Student: The target is an SMI1/KNR4 family protein from Bacteroidales, possibly just one domain of it: MNKKHMNLFGDKDKFAIEAELWQRDEGYIFINYCLWIENNMVGDKEQTAVLSAELDRITKIAELKGQRYITPNRLSAKQITDNLINSIWFDNHNDHDISPAENVALKNLDILSQYGECFQGFFVFLLEGDGYEWLLSKEDGNDKYLDIKLPYGFIYSCFDEFLKWIKDSTILVLRRDEVSTTSL

The starting design is a 94-residue minibinder: GPQRVIERALREFEEALREQERTGAPRAAVFVRGLSDEGDDVLIIVNAYFLTPSVARLSVYVREGKEKFPFKALVRFTRLSELLDTAREAMAQV

Folding the sequences together gives this model.
């Protein structure tokens, strides 16, 4: 019998993470998740991934808090998104207009692009500036760009709560399903 | 059609699989963009997430113009070439 845990972290009107954890009799724990930006879905929550394949990336999003600062610029969200895609994903980066702060690796800004089944076909970046976090996204193939600036800590707190929920949920599932031994 | 971009993606995936075998990395992945013979934009993404040395979650995403062809499978294999063959078969549906 499949067990499902659903939760929402943040506010869909601004930024949220929506996720479902569930387990099949085979012992793998599965996750369906997406982001929300101003009531628009980023990613595809109908796609199912194996939790163990996703967890390192999700953990790294939270671990690199403070490591995504950019210098001030006058570029639009779309221009920044396209520059990051070209620089990080197409190795066409000799003249991008965005500059990370000193000691910040450009790759740190790429949080979920094309990651696992839920984010195939999406580019997703997270930037930090003076007092704010800036989430940027593009859906491949249909020119859908979404972005939001939020007070510093808002998006990161959503990821912190998400990770805590994953940890708490997988501990409970493992204890209740003692016959199913999963190394998460 | 998108065949030339598909062939490049498969060559790069084979190389990524060899590198994964050498290093033991948990993932082998390629990301390839090009043009079809008709000039349409083509994006191909292949990911193999190694859950064990003999089980991987294989994901293939092909987009040609506005058409999207996703494929996903949990693959049990004895040789890494079986992952390449599975990816090739998935792309043949495009």
């Amino acid at each position: 019998m499949n067990k499902k845990h659903m939760n929402l972290f943040g506010d869909k009107d601004k930024f949220a993470i929506e996720a479902e954890l569930w387990q099949r009799d085979e012992g793998y724990i599965f996750i369906n998740y997406c982001l929300w930006i101003e009531n628009n879905m980023v990613g595809d929550k109908e796609q199912t991934a194996v939790l163990s394949a996703e967890l390192d990336r999700i953990t790294k999003i939270a671990e690199l808090k403070g490591q995504r600062y950019i210098t001030p610029n006058r570029l639009s969200a779309k221009q920044i998104t396209d520059n990051l895609i070209n620089s990080i994903w197409f190795d066409n980066h000799n003249d991008h207009d965005i500059s990370p702060a000193e000691n910040v690796a450009l790759k740190n800004l790429d949080i979920l692009s094309q990651y696992g089944e839920c984010f195939q076909g999406f580019f997703v970046f997270l930037l930090e500036g003076d007092g704010y976090e800036w989430l940027l996204s593009k859906e491949d193939g249909n020119d859908k760009y979404l972005d939001i600036k939020l007070p510093y800590g808002f998006i990161y707190s959503c990821f912190d709560e998400f990770l805590k929920w994953i940890k708490d949920s997988t501990i409970l599932v493992l204890r209740r399903d003692e016959v199913s031994t999963t190394s998460l | 059609g998108p065949q030339r971009v598909i062939e490049r993606a498969l060559r790069e995936f084979e190389e990524a699989l060899r590198e994964q075998e050498r290093t033991g990395a948990p993932r082998a992945a390629v990301f390839v963009r090009g043009l079809s013979d008709e000039g349409d934009d083509v994006l191909i993404i292949v990911n193999a997430y190694f859950l064990t040395p003999s089980v991987a979650r294989l994901s293939v995403y092909v987009r040609e113009g506005k058409e999207k062809f996703p494929f996903k499978a949990l693959v049990r294999f004895t040789r890494l070439s079986e992952l390449l063959d599975t990816a090739r078969e998935a792309m043949a549906q495009v």

Where do the two meet?

Tutor: Everything said here about binding comes from computed structures, with neither poses nor outcomes measured. The binder lays four strands against a mixed surface. The target offers aromatic rings at Tyr28, Trp89, Phe90 and Phe123, a loop running from Gln47 to Val50, and acidic side chains at Glu117, Glu139 and Asp140. The starting sequence is our working design, and each new design is compared with the best so far.

Student: What do R33Y, I45V and R63Y do together?

Tutor: They are predicted to destabilize the complex. In the working design, binder Arg33 rests on target Phe90, Ile45 meets Gln114, and Arg63, on the third strand, forms a salt bridge with Asp140. Tyrosine cannot supply that charge, but the variant has no reliable pose, so its contacts are unknown.

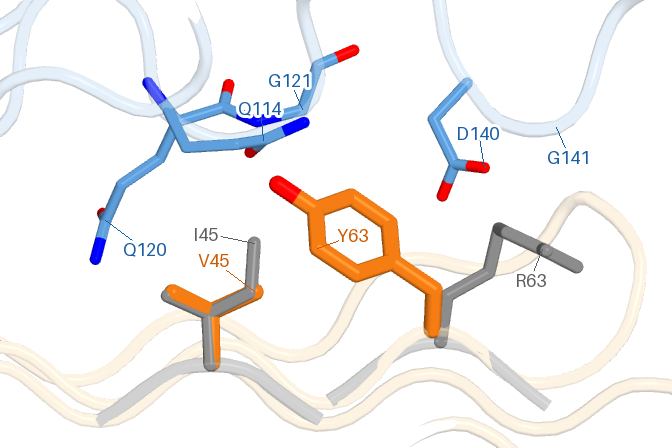
R63Y and I45V on the earlier pose near target Gln114 and Asp140, with old side chains gray, new ones orange and target residues blue. These views use one predicted model apiece and draw its polar contacts as dashes; the description keeps to bonds found in a majority of the models.

Student: And R33Y and I45V with R63H?

Tutor: Computed binding goes down again, and the pose is uncertain. Histidine is shorter than arginine and mostly neutral, so probably a poor partner for target Asp140. The two shared edits could also be responsible.

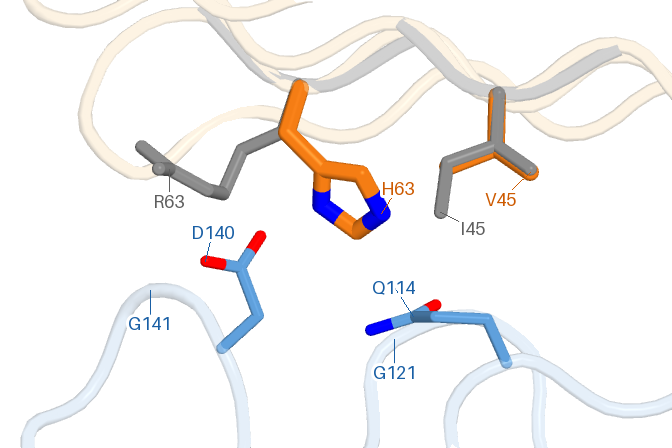
R63H and I45V on the earlier pose, near target Gln114, Gly121, Asp140 and Gly141.

Student: What about V60R alone?

Tutor: It is predicted to destabilize the complex. Binder Val60, on the third strand, only grazes target Gln120, so contacts explain little, and the variant cannot be placed with confidence. Valine suits strands, and a long charged replacement may disturb the binder's own packing.

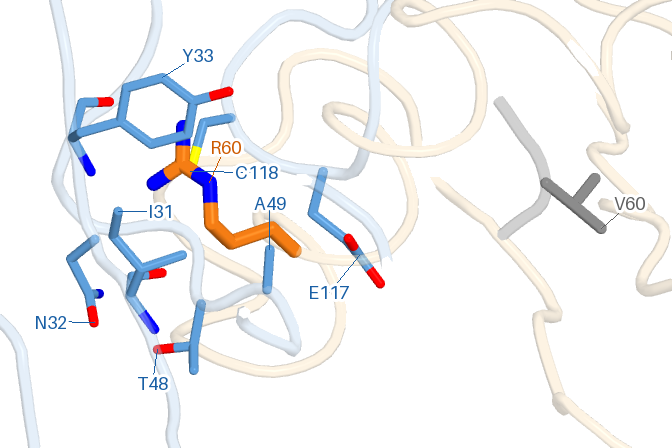
V60R on the earlier pose, with target Thr48, Ala49 and Glu117.

Student: How do V55F, S59H and R63N fare?

Tutor: Computed binding falls. All lie on the binder's third strand, where Val55 has no steady partner and Ser59 hydrogen-bonds to target Glu117. Histidine might crowd that spot, while Asn63 lacks the charge for Asp140. Without a dependable pose, these remain guesses.

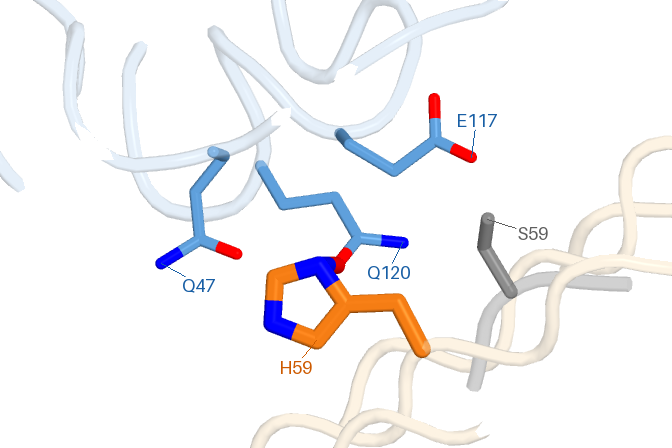
S59H beside target Gln47, Glu117 and Gln120.

Student: Suppose we make Y49A, V60I and R63M.

Tutor: That set is predicted to destabilize the complex. Binder Tyr49, on the second strand, lies against target Ala53 and hydrogen-bonds to the Gly116 backbone. Alanine gives up both ring and hydroxyl, and methionine at 63 is long but uncharged. No clear pose emerges, and the effects cannot be separated.

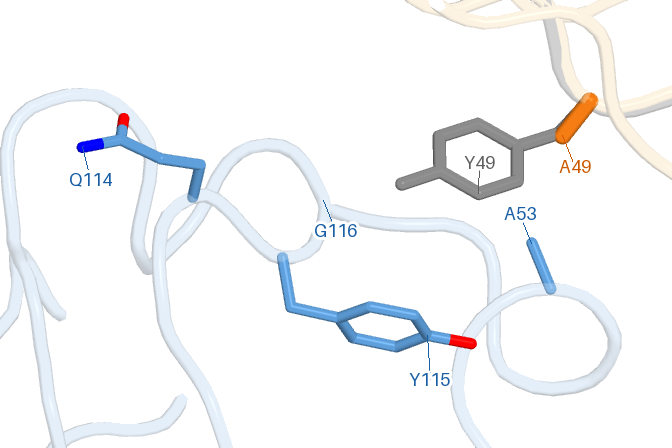
Y49A on the earlier pose, near target Ala53, Tyr115 and Gly116.

Student: What does R33L do by itself?

Tutor: Computed binding goes down, leaving the arrangement unresolved. Binder Arg33, on the first strand, lies against target Phe90. Leucine might seem a natural neighbor for a ring, but arginine reaches farther and can stack its charged end on an aromatic face. Either property may matter.

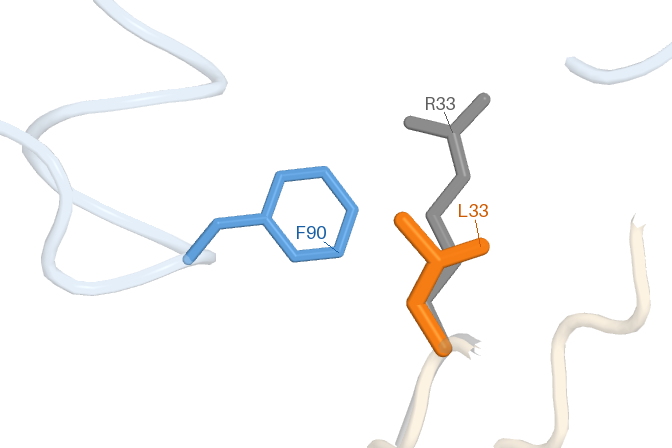
R33L on the earlier pose, next to target Phe90.

Student: And R57W, R63D and L74H?

Tutor: Together they are predicted to destabilize the complex, with no trustworthy pose. Binder Arg57 normally pairs with target Glu117 and hydrogen-bonds to the Thr48 backbone, while Leu74 has no steady contact. Asp63 would put a negative charge near target Asp140, which could be enough, so we learn little about tryptophan at 57.

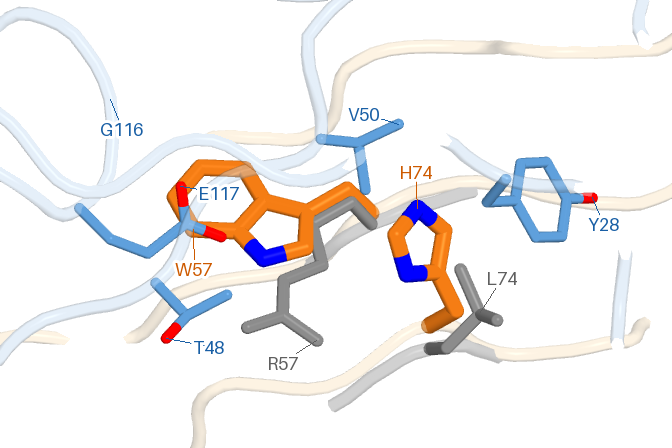
R57W and L74H on the earlier pose, with target Tyr28, Thr48, Val50 and Glu117.

Student: What happens with F31D, R63I and K68L?

Tutor: Computed binding drops. Binder Phe31, on the first strand, nestles among target Trp89, Phe90, Gln114 and Phe123, a largely aromatic patch ill suited to aspartate. The other edits remove the charges that pair with Asp140 and Glu139. Any could contribute, and the new pose is uncertain.

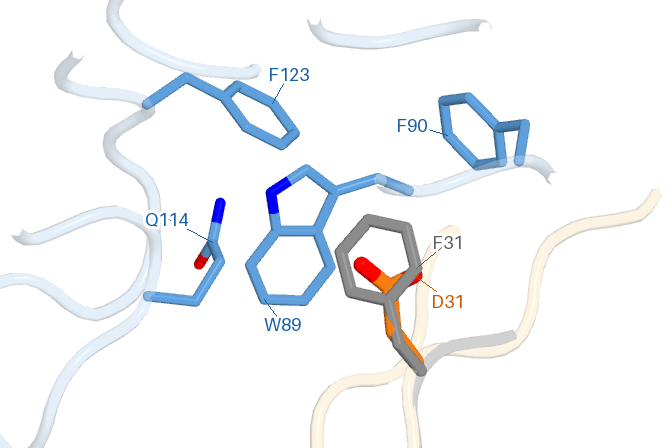
F31D on the earlier pose, among target Trp89, Phe90, Gln114 and Phe123.

Student: How about F31Y, R57K and K66L?

Tutor: They are predicted to destabilize the complex, and no firm pose appears. Tyrosine brings a hydroxyl to the target's aromatic patch, lysine has fewer ways to hydrogen-bond than Arg57, and binder Lys66, in a loop, only brushes target Gly141. The first two edits look conservative, but none is tested alone.

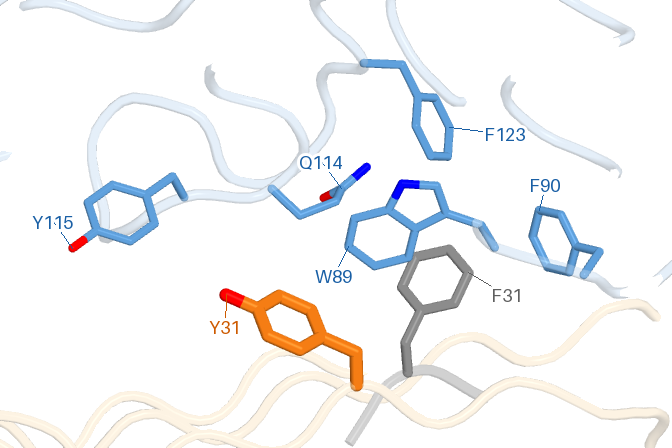
F31Y with target Trp89, Phe90, Gln114, Tyr115 and Phe123.

Student: What of R33A, R63V and K72R?

Tutor: Down goes computed binding, without a usable pose. The binder gives up the arginines that meet target Phe90 and Asp140. Lys72, on the fourth strand, hydrogen-bonds to target Gln47 and touches Glu117. Arginine there keeps the charge, but its effect is hidden by the other edits.

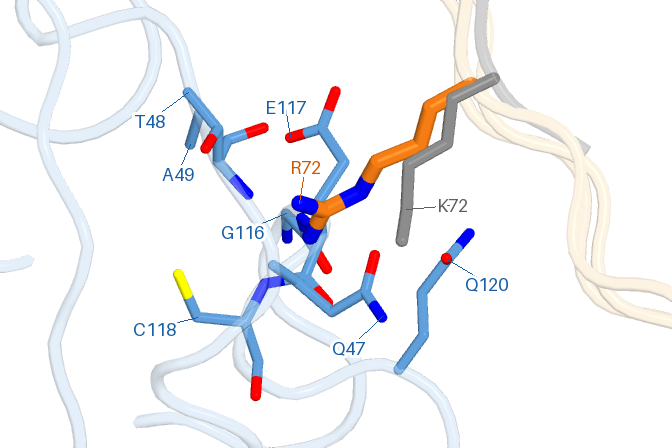
K72R on the earlier pose, near target Gln47, Thr48, Glu117 and Gln120.

Student: What does V55L do?

Tutor: Computed binding stays about the same. Where binder Val55 has no steady partner, the longer leucine reaches target Tyr28, and Lys72 also settles against Gln47. Added contact need not bring a predicted gain, and the edit is not kept.

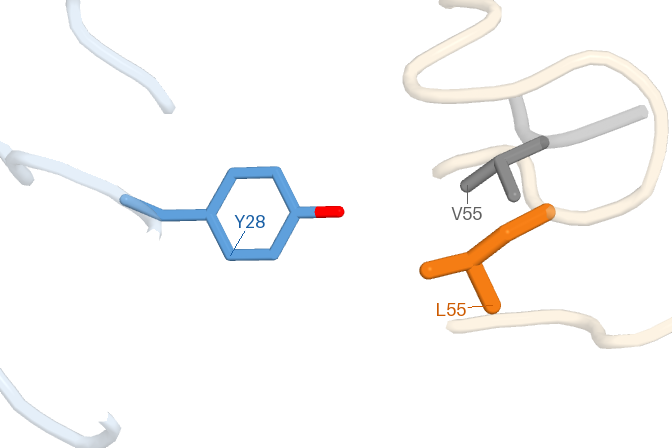
V55L beside target Tyr28.

Student: And Y49I, L51Y and K72V?

Tutor: This combination is predicted to destabilize the complex. Binder Leu51, on the second strand, fits against target Tyr28 and Val50, where tyrosine may be too bulky. The side chains that hydrogen-bond to Gly116 and Gln47 also go. With the pose in doubt, I cannot single out a cause.

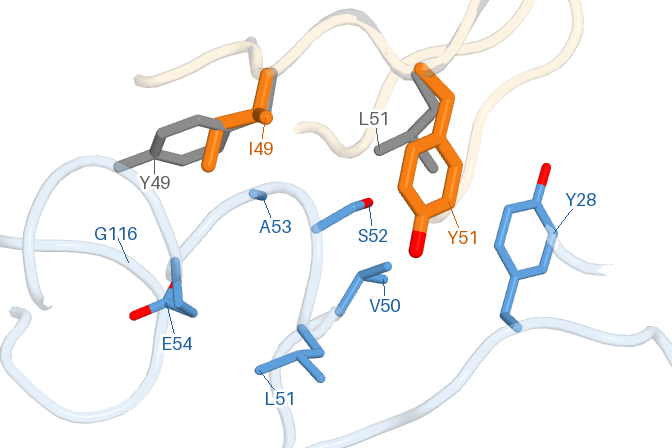
L51Y and Y49I on the earlier pose, near target Tyr28, Val50, Ala53 and Gly116.

Student: What about R63I on its own?

Tutor: Computed binding goes down, and this time position 63 is isolated. Binder Arg63 lies along target Asp140 and Gly141 and pairs with the aspartate. Short, nonpolar isoleucine cannot form that bridge, which plausibly explains why no convincing pose remains.

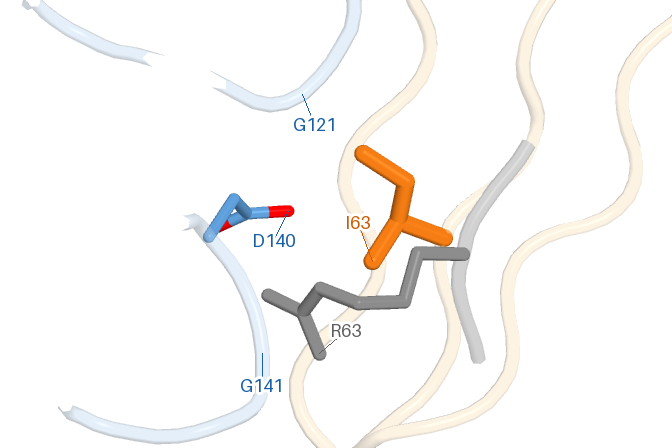
R63I on the earlier pose, with target Gly121, Asp140 and Gly141.

Student: And R63Q?

Tutor: It too is predicted to destabilize the complex and leaves the pose unsettled. Glutamine can hydrogen-bond but is neutral and shorter, suggesting that polarity alone is not enough opposite target Asp140.

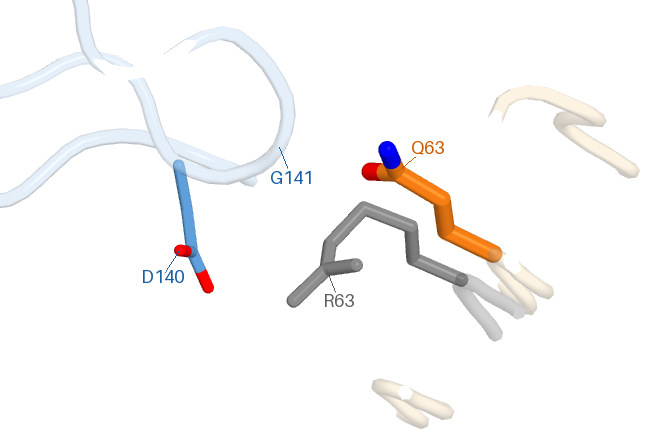
R63Q next to target Asp140 and Gly141.

Student: What do R18E, R57F and T86R do?

Tutor: Computed binding goes up sharply, and this becomes the working design. Binder position 57 trades its salt bridge to target Glu117 and its hydrogen bond to Thr48 for a ring lying against Phe30, Thr48, Ala49, Val50 and Glu117. Binder Ala29, Phe31 and Ile45 also gain contact with target Tyr115, although Tyr61 loses its hydrogen bond to Asp140.

Covering that largely nonpolar patch is the likeliest explanation, since positions 18 and 86 sit on the binder's helices with no steady target contact. Still, no design isolates Phe57, and the helix edits might help indirectly.

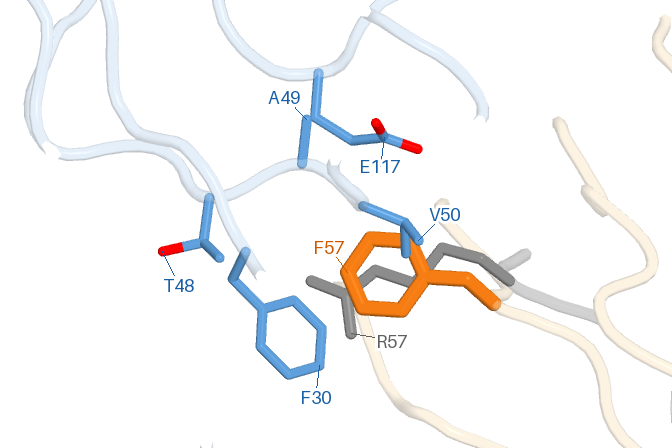
R57F with target Phe30, Thr48, Ala49, Val50 and Glu117.

Student: What does K72A do on that background?

Tutor: It is predicted to stabilize the complex, and joins the working design. Binder Lys72 hydrogen-bonds to target Gln47 and touches Thr48, whereas alanine makes no steady contact. Nearby, binder Leu74 now reaches target Phe30. Perhaps removing the long, flexible lysine lets this strand settle closer, outweighing the lost bond.

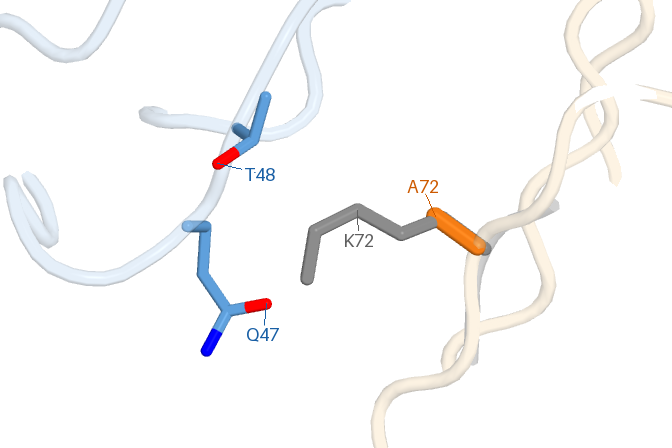
K72A near target Gln47 and Thr48.

Student: How do A29G, R63K and R76M fare?

Tutor: Computed binding falls steeply, so they are not kept. Binder Gly29 loses alanine's contact with target Tyr115. Lys63 hydrogen-bonds to the Asp140 backbone instead of forming the salt bridge, and position 76 has no steady contact either way. Binder Phe31 loses Phe90 and Phe123, and Leu43 loses Asp140, while Tyr49 gains Val50 and Glu117. The binder seems to shift, perhaps because glycine loosens the strand or lysine substitutes poorly for arginine.

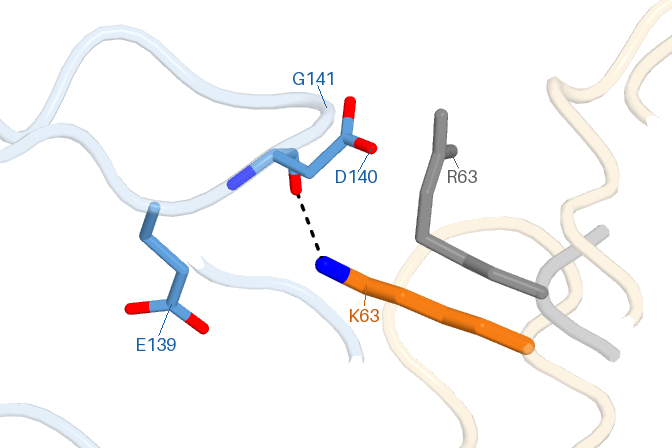
R63K with target Glu139, Asp140 and Gly141.

Student: And F57E, Y61N and R76H?

Tutor: They are predicted to destabilize the complex severely, with no reliable pose. Glutamate replaces the binder's ring on the Phe30 and Val50 patch and brings a like charge near target Glu117. Asparagine removes the ring lying on target Gln120 and Gly121. Both are plausible causes, while Arg76 has no steady contact to lose.

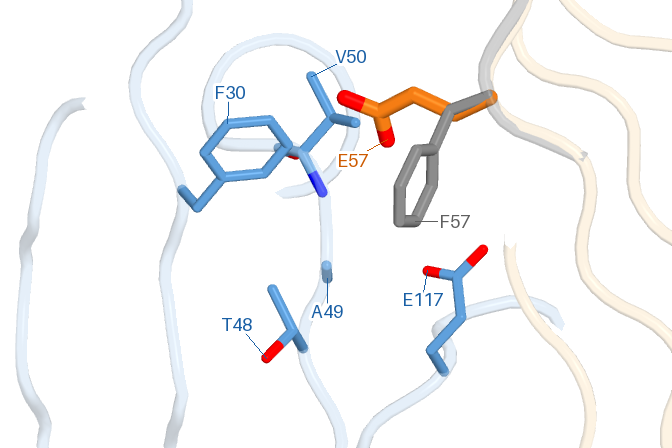
F57E on the earlier pose, among target Phe30, Thr48, Ala49, Val50 and Glu117.

Student: Which design comes out best overall?

Tutor: The one carrying R18E, R57F, K72A and T86R. Its computed binding is far above the start, and its interface is predicted with confidence: GPQRVIERALREFEEALEEQERTGAPRAAVFVRGLSDEGDDVLIIVNAYFLTPSVAFLSVYVREGKEKFPFAALVRFTRLSELLDRAREAMAQV

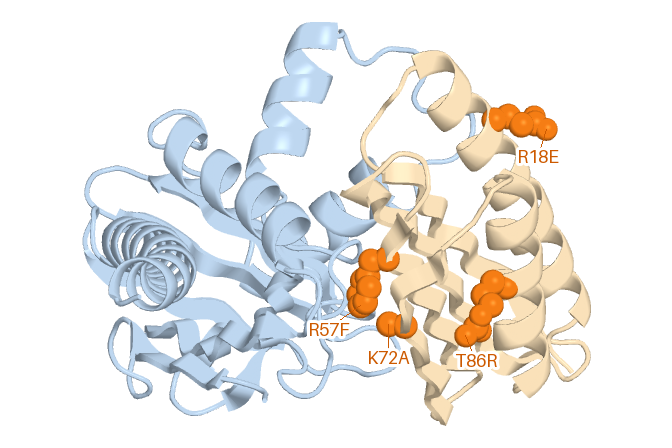
The final complex, with the target pale blue, the binder pale orange and side chains that differ from the start as orange spheres.

Student: So what does this target want from a binder?

Tutor: The predictions favor nonpolar cover on two patches. Binder Phe31 sits among target Trp89, Phe90, Tyr115 and Phe123, with Ala29 and Ile45 also meeting Tyr115. Binder Phe57, Leu51 and Leu74 cover the region around target Tyr28, Phe30 and Val50. At 72, small alanine is favored over lysine once Phe57 is present.

They also favor polar partners for the target's acids. Binder Arg63 and Arg33 pair with Asp140 in the final model, Lys68 pairs with Glu139, Asn47 and Ser59 hydrogen-bond to Glu117, and Tyr49 to Asp56. Single edits support both arginines, while the case for the others rests mainly on modelled contacts.

The predictions argue against neutral replacements for Arg63, leucine at 33 and arginine at 60. Acidic side chains at 31 or 57 and glycine at 29 also look unfavorable, though each appears only alongside other edits.